Maturing a nanobody against an archaeal nucleotidyltransferase domain

The target was a polymerase beta nucleotidyltransferase domain-containing protein from Archaea, and the sequence used may be only one domain of it. Proteins of this superfamily typically transfer nucleotides onto other molecules.

Target sequence: MAEPEYIIDEAVKGIMALPGSEGVEFIYLYGSVSSGKSHAGSDIDLCIYYSGTDQEAYKFLLSAMSTVDINILDIKLFRQLPLYIRIDVLKGRLLYARYGPKVYEIAYDTLKEYDEFEPRFFDYIGKEAIR

The binder was a nanobody, a single antibody domain that reaches its target mostly through three loops, CDR1, CDR2 and CDR3. Its residues are numbered sequentially along the chain, not by an antibody scheme.

Starting nanobody: QVQLQESGGGSVQAGGSLRLSCVASGSNIEYLIMDWYRQAPGKQRELVAGILPSGTTKYGDFVKGRFTISRDNAKNTVYLQMDSLKPEDTAVYYCAALDLGIFGGLSRYWGHGTQVTVSS

Backbone model:
Amino acid sequence: MAEPEYIIDEAVKGIMALPGSEGVEFIYLYGSVSSGKSHAGSDIDLCIYYSGTDQEAYKFLLSAMSTVDINILDIKLFRQLPLYIRIDVLKGRLLYARYGPKVYEIAYDTLKEYDEFEPRFFDYIGKEAIR
Amino acid sequence: QVQLQESGGGSVQAGGSLRLSCVASGSNIEYLIMDWYRQAPGKQRELVAGILPSGTTKYGDFVKGRFTISRDNAKNTVYLQMDSLKPEDTAVYYCAALDLGIFGGLSRYWGHGTQVTVSS
Repeated sequence: MAEPEYIIDEAVKGIMALPGSEGVEFIYLYGSVSSGKSHAGSDIDLCIYYSGTDQEAYKFLLSAMSTVDINILDIKLFRQLPLYIRIDVLKGRLLYARYGPKVYEIAYDTLKEYDEFEPRFFDYIGKEAIR
Repeated sequence: QVQLQESGGGSVQAGGSLRLSCVASGSNIEYLIMDWYRQAPGKQRELVAGILPSGTTKYGDFVKGRFTISRDNAKNTVYLQMDSLKPEDTAVYYCAALDLGIFGGLSRYWGHGTQVTVSS
């Protein structure tokens, strides 16, 4: 089986080589592979924050999915995920950022929204607040 | 691990001012998102203010120019200047730090809180 880091690196390169890749603000690795808890049958989960309209983002997602082995990699759009899952993405590993300060702004806005809806966030996710 | 210690809370008359301080250790605050939150008895915790590594500041809707977040990176300290205080501002105020982690992991750290009491 190919090394997960090699597969991840090749996927990011392929995504960033696509027409329209200038719309990618970030790419995150999340889920079990990001936490080091992967096991047989685990997917590599990537999340793309894509600027522009929902239609432009969806077209880019389809292109990105065509560049990867969908039996190994799953790709999601950050802006279309439920809030709870967007928090899980941000707990992962940042693989690419077009502009670092933008990533902080996206993360901050997401956490502000989450804290307003889940005031017991610490109790929900363990002894520390967000890790 | 980041540790946070708040100070500067106390009692003040409505219309008065207080300045809260939060001293951090274990990491440089210039690479962190630093926040102030507050929680009044029986109420949900709410964001008061945040300052991003870029220096960009964010405020909760209720603040509207009355509070100012700032930082001194050399002292590893973040501040909340609170002016025109109202009885509704009575709460425990918490400092929080958010680390995005370059190689993985979003980590948030909390201080122990400092009481602010505003009497009419």

The site centered on a target helix running from about P101 to D115. This helix offered greasy and aromatic surface at Y104, A107, Y108 and L111, and charge at D109, K112 and D115. Beside it lay a stretch around L90 to L94, with exposed backbone, and a loop from about R120 to I130. In the starting model, the binder's I33 and L52 rested on the target's Y104 and Y108, and its P53 on Y104. In CDR3, L98 met L111, L100 sat against Y104 and A107, and G105 paired backbone to backbone with K91. Charge pairs joined binder K58 to target D109 and binder R108 to target D115.

The structures and binding effects below are plausible, but all were computed, none measured, and whether any of these nanobodies really binds is unknown. Each variant was compared with the incumbent, the best design so far, and replaced it only if it was predicted to be better.

The first variant carried the swap I102L, in CDR3. The old isoleucine came only marginally near the target's R93 and L94. The swap was predicted to leave the stability of the complex about unchanged, so the incumbent stayed. L102 was just as peripheral, near R93 alone. Exchanging two greasy side chains of equal size, with so little contact at stake, probably had little to act on.

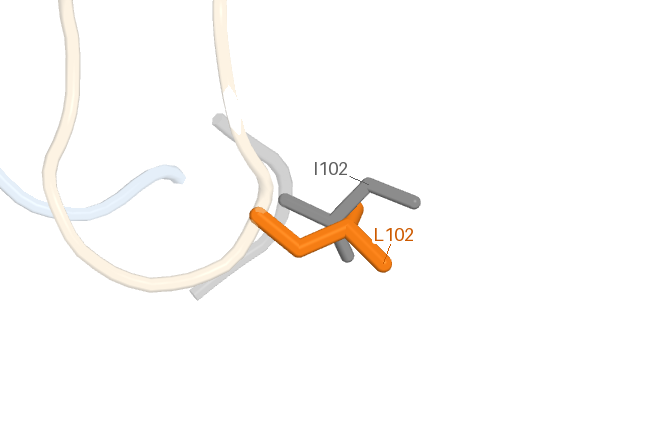
Close-up of I102L, with the old side chain in gray and the new one in orange; target residues would be blue, but none is close enough to be drawn. Each close-up shows one of several predicted models, with close polar atoms joined by dashes; only those that persist from model to model count as bonds in the text.

The next swap was Y59H, at the end of CDR2, where the tyrosine had no lasting contact with the target. It was expected neither to help nor to hurt, and the incumbent was kept. H59 made no lasting contact either, which fits a position that seems to lie outside the working interface.

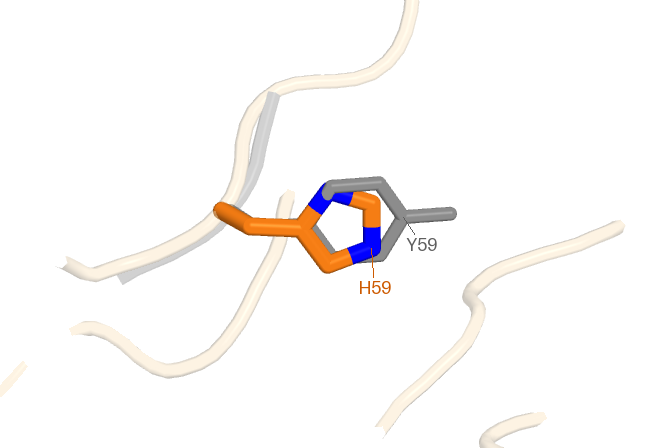
Close-up of Y59H, with no target residue close enough to be drawn.

Two swaps were then made together: P53V in CDR2 and G104N in CDR3. P53 lay against the target's Y104, while G104 only just approached G92. The pair was predicted to destabilize the complex, and the incumbent remained. The model gave no trustworthy placement for either new residue, so the contacts cannot say why, or which swap was to blame.

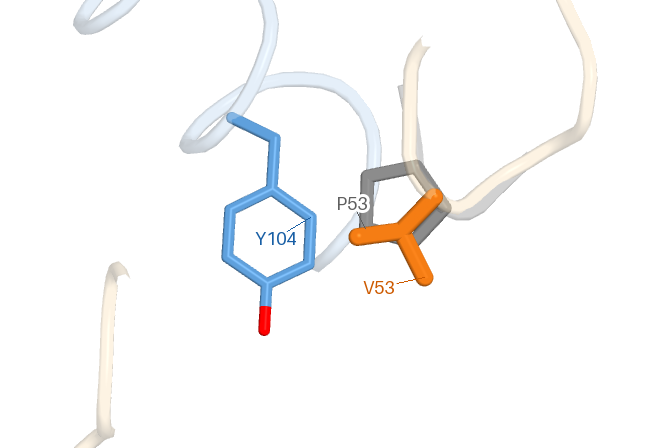
Close-up of P53V, with the target's Y104 drawn.

L100M followed in CDR3, where the leucine nestled against the target's Y104 and A107. Predicted stability was about level with the incumbent's, which was retained. M100 touched the same two residues, as might be expected of another flexible, greasy side chain of similar size.

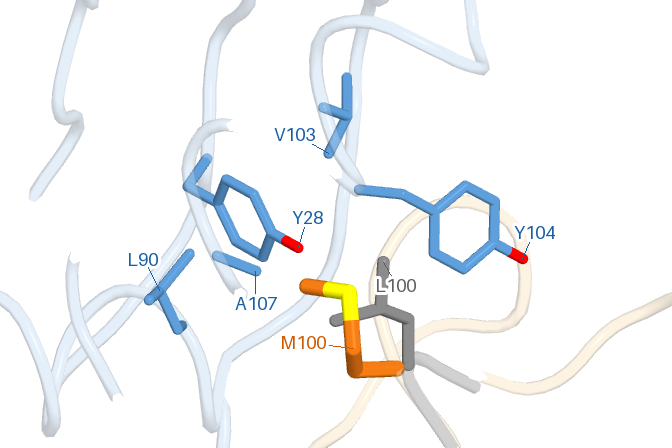
Close-up of L100M, with the target's Y28, L90, V103, Y104 and A107 drawn.

L98I changed another CDR3 leucine, one that sat against L111 on the target helix. This variant was predicted to stabilize the complex, and it became the new incumbent. I98 still met L111, so the contacts do not explain the gain; the different branching of the side chain may have suited the spot better.

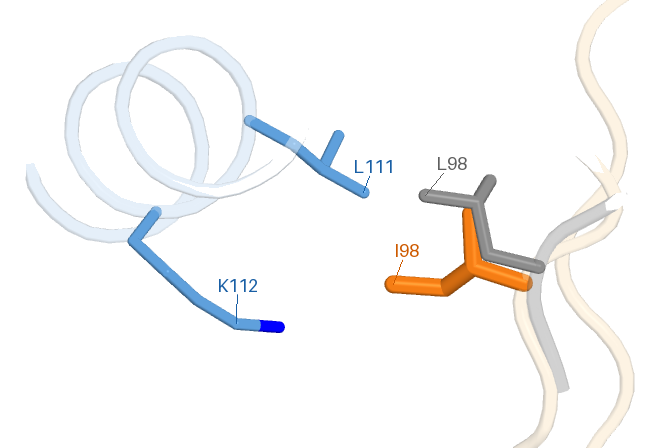
Close-up of L98I, with the target's L111 and K112 drawn.

R108Y came late in CDR3. The arginine formed a salt bridge with the target's D115 and rested on I130, but it also lay close to K112, which carries the same charge. The swap was expected to make little difference, and the incumbent held its place. Y108 gave up the charge pair and settled against F122 and I125 instead. Aromatic and greasy contact probably made up for the lost salt bridge.

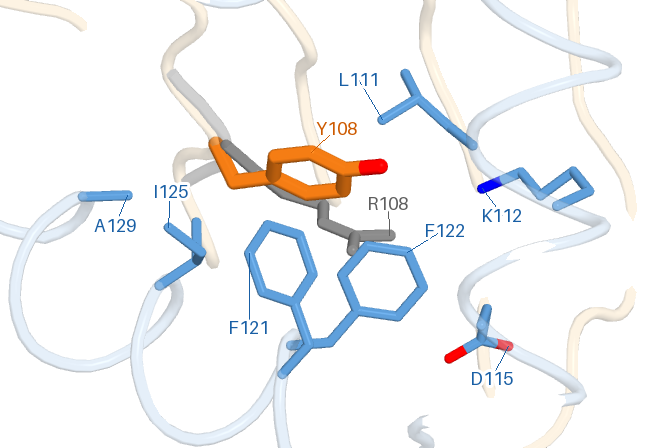
Close-up of R108Y, with the target's L111, K112, D115, F121, F122, I125 and A129 drawn.

P53Y returned to the CDR2 proline that lay on the target's Y104. It was predicted to destabilize the complex strongly, so the incumbent was unchanged. No reliable placement emerged for Y53. The much larger side chain may not have fitted where the compact proline had been, though the model shows no contacts to confirm that.

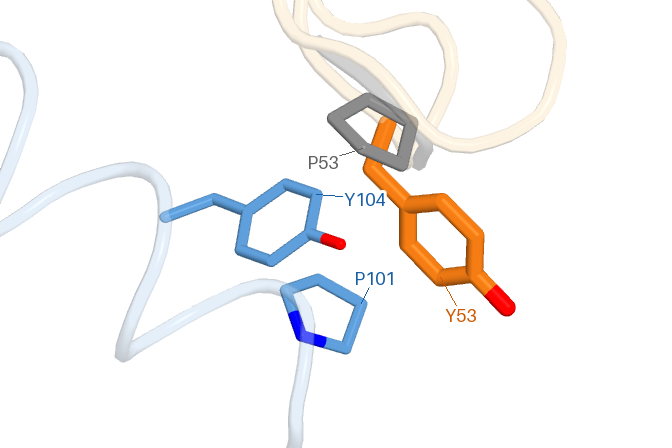
Close-up of P53Y, with the target's P101 and Y104 drawn.

L100Y put a tyrosine in place of the leucine that met Y104 and A107. The variant was expected to hurt binding, and it was not carried forward. On paper Y100 gained a good deal: hydrogen bonds to Y28 and to the backbone of L90, contact with L90, Y104 and A107, and a bond from its own backbone to Y104. Yet G105 lost its backbone pairing with K91. The bulkier, more polar side chain may have disturbed the loop at a cost greater than its new bonds repaid.

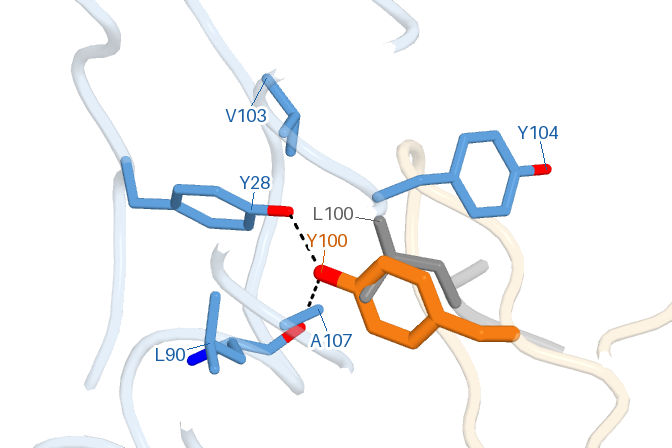
Close-up of L100Y, with the target's Y28, L90, V103, Y104 and A107 drawn.

R108V tested the same arginine again, with its salt bridge to D115, its contact with I130 and its uneasy nearness to K112. It was predicted to destabilize the complex, and the incumbent stayed. V108 touched only I125. Elsewhere, binder R45 picked up a salt bridge with D115, while Y37 lost its hydrogen bond there and I98 moved from L111 to F122. Valine has neither arginine's charge nor tyrosine's aromatic surface, which probably left it with too little to offer.

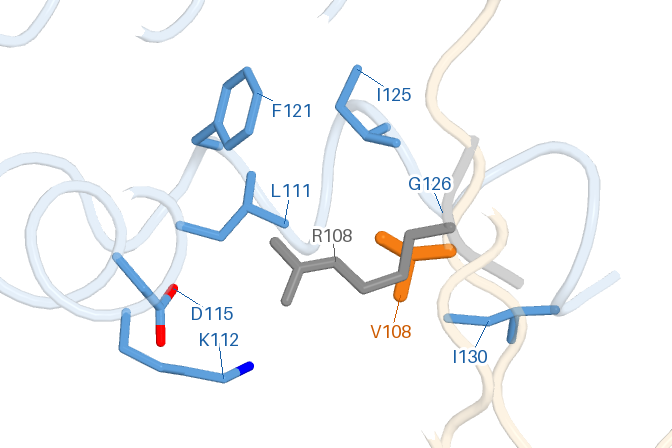
Close-up of R108V, with the target's L111, K112, D115, F121, I125, G126 and I130 drawn.

S107G altered the neighboring CDR3 residue, a serine with no lasting contact with the target. Binding was expected to suffer badly, and the incumbent was kept. The model could not place G107 with any assurance. Glycine is the most flexible residue, so the swap may have loosened the loop rather than removed a contact.

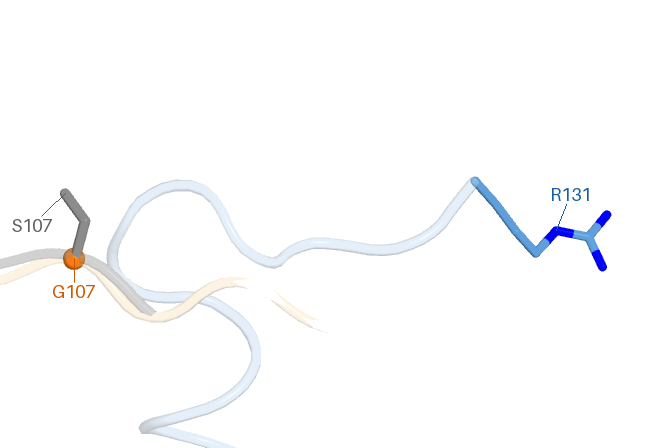
Close-up of S107G, with the target's R131 drawn.

I102L was then repeated, now in an incumbent that carried I98. Here I102 paired backbone to backbone with the target's L94. This time the swap was predicted to stabilize the complex, and the variant became the incumbent. L102 kept the backbone pairing and also reached Y104, a greasy contact that may account for the gain. The same swap had been neutral beside L98, a reminder that an effect can depend on its background.

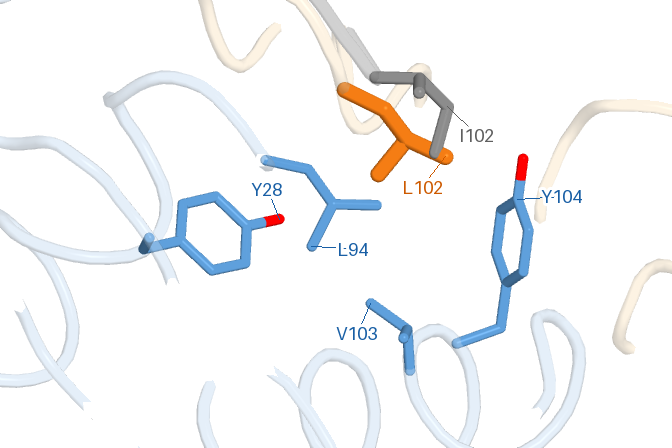
Close-up of I102L in the later background, with the target's Y28, L94, V103 and Y104 drawn.

Three swaps came together next: Y31V in CDR1, and L100V and F103L in CDR3. Y31 only skirted the target's Y104, L100 lay on Y104 and A107, and F103 was just within reach of R93. The trio was predicted to stabilize the complex and was carried forward as the incumbent. V100 kept both of its neighbors, V31 remained at the edge of Y104, and L103 came near G92 as well as R93. Such small changes do not explain the gain, nor do they show which swap produced it.

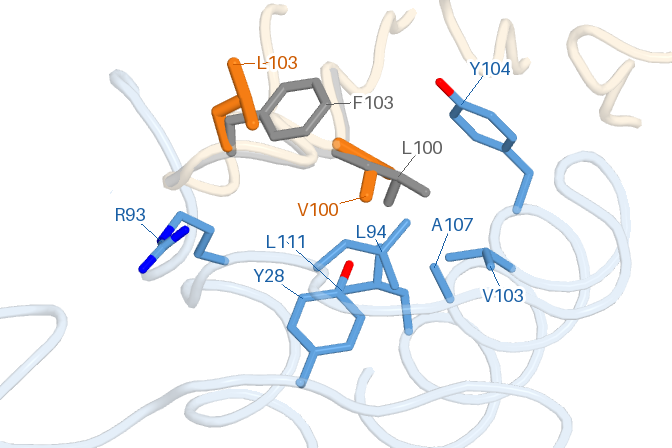
Close-up of L100V and F103L, with the target's Y28, R93, L94, V103, Y104, A107 and L111 drawn.

P53D placed an acid where the proline touched the target's Y104. It was expected to hurt, and the incumbent stayed. D53 still met Y104, and contacts even appeared elsewhere: V31's backbone bonded to Y104, I98 reached Y108, and W110 reached I125. The contacts therefore leave the loss unexplained.

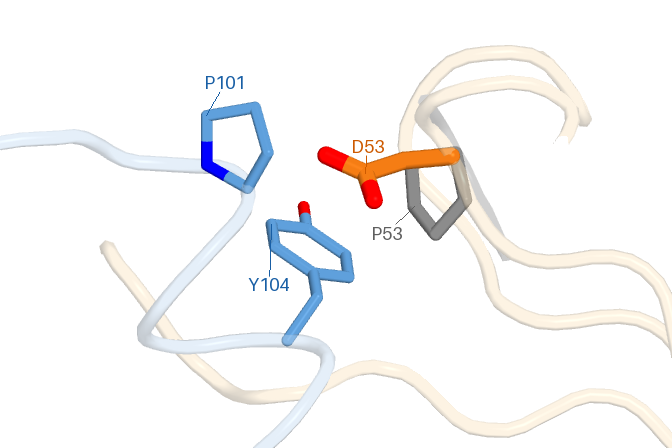
Close-up of P53D, with the target's P101 and Y104 drawn.

V31Y restored the original tyrosine in CDR1, where the valine was only at the fringe of Y104. Predicted stability hardly moved, and the incumbent kept V31. Y31 was equally marginal, though L106 gained contact with I130, and R108 and W110 gained hydrogen bonds to E128. Since undoing Y31V cost nothing, the earlier gain of the trio more likely came from L100V, F103L or both.

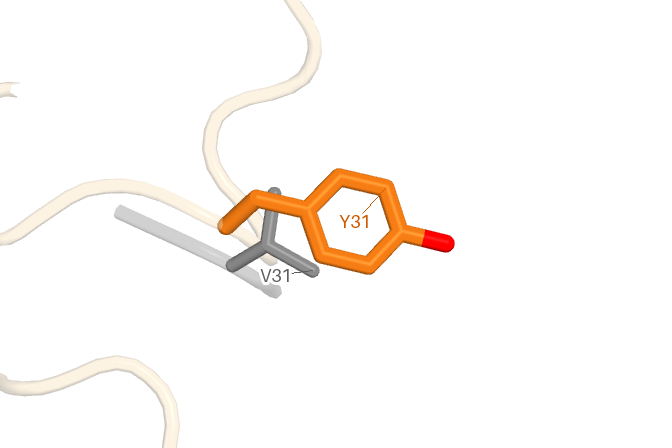
Close-up of V31Y, with no target residue close enough to be drawn.

D35G in CDR1 and L102F in CDR3 were tried as a pair. D35 held a hydrogen bond to the target's Y108, while L102 paired with L94 through its backbone and lay against L94 and Y104. The pair was predicted to destabilize the complex severely, and the incumbent was untouched. G35 had no lasting contact, and F102 kept only L94. Glycine has no side chain with which to replace the aspartate's bond, but the two swaps' shares of the damage cannot be separated.

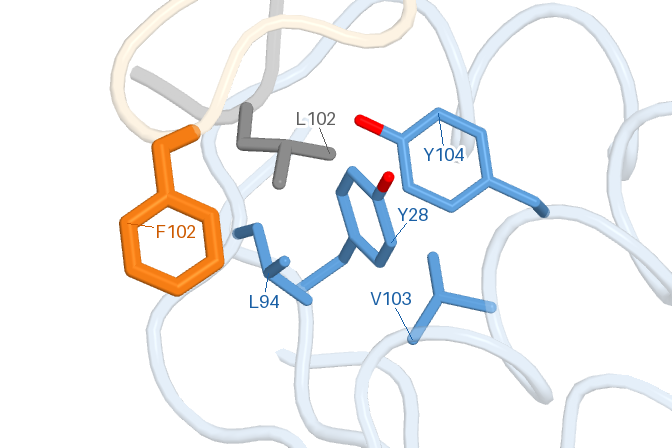
Close-up of L102F, with the target's Y28, L94, V103 and Y104 drawn.

I29F in CDR1 was combined with P53D in CDR2. I29 had no lasting contact with the target, and P53 was again on Y104. Together they were predicted to stabilize the complex, and the variant became the incumbent. F29 still touched nothing on the target, and D53 kept Y104. Contacts shifted elsewhere, with I98 reaching Y108 and W110 moving from F122 to Y124. P53D alone had been unfavorable in this same background, so the gain seems to need F29, perhaps through support within the binder, although I29F was never tested alone.

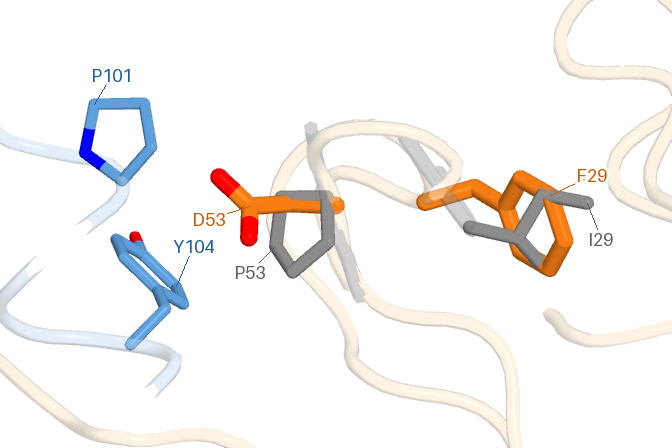
Close-up of P53D and I29F, with the target's P101 and Y104 drawn.

G101A, G104V and R108L were then made together in CDR3. G101 just brushed G92, and G104 paired with G92 backbone to backbone. R108 had salt bridges to D115 and E128, a backbone pairing with E128 and contact with L111, despite the nearby like charges of K112 and R120. The trio was predicted to destabilize the complex by a wide margin, and the incumbent stood. None of the three new residues could be placed with confidence. Leucine cannot form arginine's salt bridges, which may be part of the reason, but the swaps were not separated.

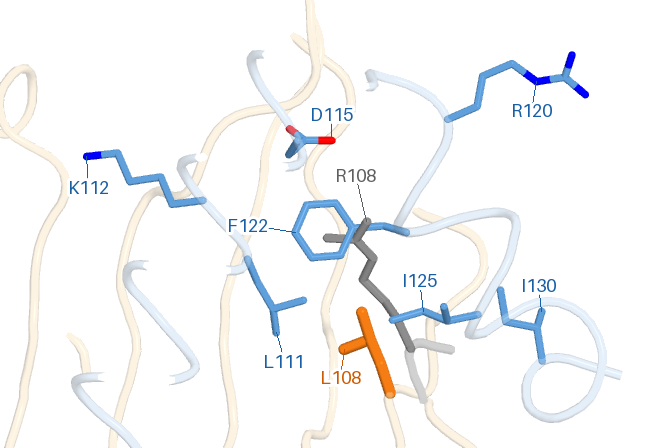
Close-up of R108L, with the target's L111, K112, D115, R120, F122, I125 and I130 drawn.

The overall best was therefore the variant that brought in F29 and D53. It also carried V31, I98, V100, L102 and L103, and it was predicted to stabilize the complex far more than the starting nanobody did.

Best nanobody: QVQLQESGGGSVQAGGSLRLSCVASGSNFEVLIMDWYRQAPGKQRELVAGILDSGTTKYGDFVKGRFTISRDNAKNTVYLQMDSLKPEDTAVYYCAAIDVGLLGGLSRYWGHGTQVTVSS

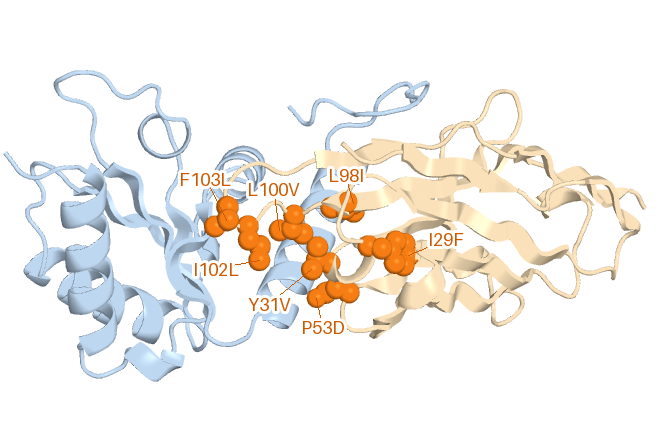
The whole final complex, with the target in pale blue, the binder in pale orange, and the side chains that differ from the start shown as orange spheres.

What does this target want from a binder? The predictions favor a greasy CDR3 core facing the helix: isoleucine at 98 against L111 and Y108, and a compact or flexible greasy residue at 100 against Y104 and A107, where valine, leucine and methionine were all tolerated but tyrosine was not. Leucine at 102 is favored beside I98, reaching Y104 while its backbone pairs with L94. In the final model the backbones of G104 and G105 also pair with G92 and K91. Both variants that replaced G104 fared worse, though always in company, so leaving it alone is the cautious choice. S107 is best kept, even without a contact of its own.

Position 108 appears to need either arginine, to pair with the acids D115 and E128, or an aromatic such as tyrosine, to meet F122 and I125; valine did neither well. D35, which in the final model bonds to Y108 and pairs with K112, looks worth keeping, though it was replaced only alongside another swap. At 53, against Y104, the predictions disfavor tyrosine, and favor aspartate only together with F29. Positions 31 and 59 appear forgiving and offer little to gain. Above all, the predictions favor judging a swap by more than its contact count, and retesting it when its surroundings change.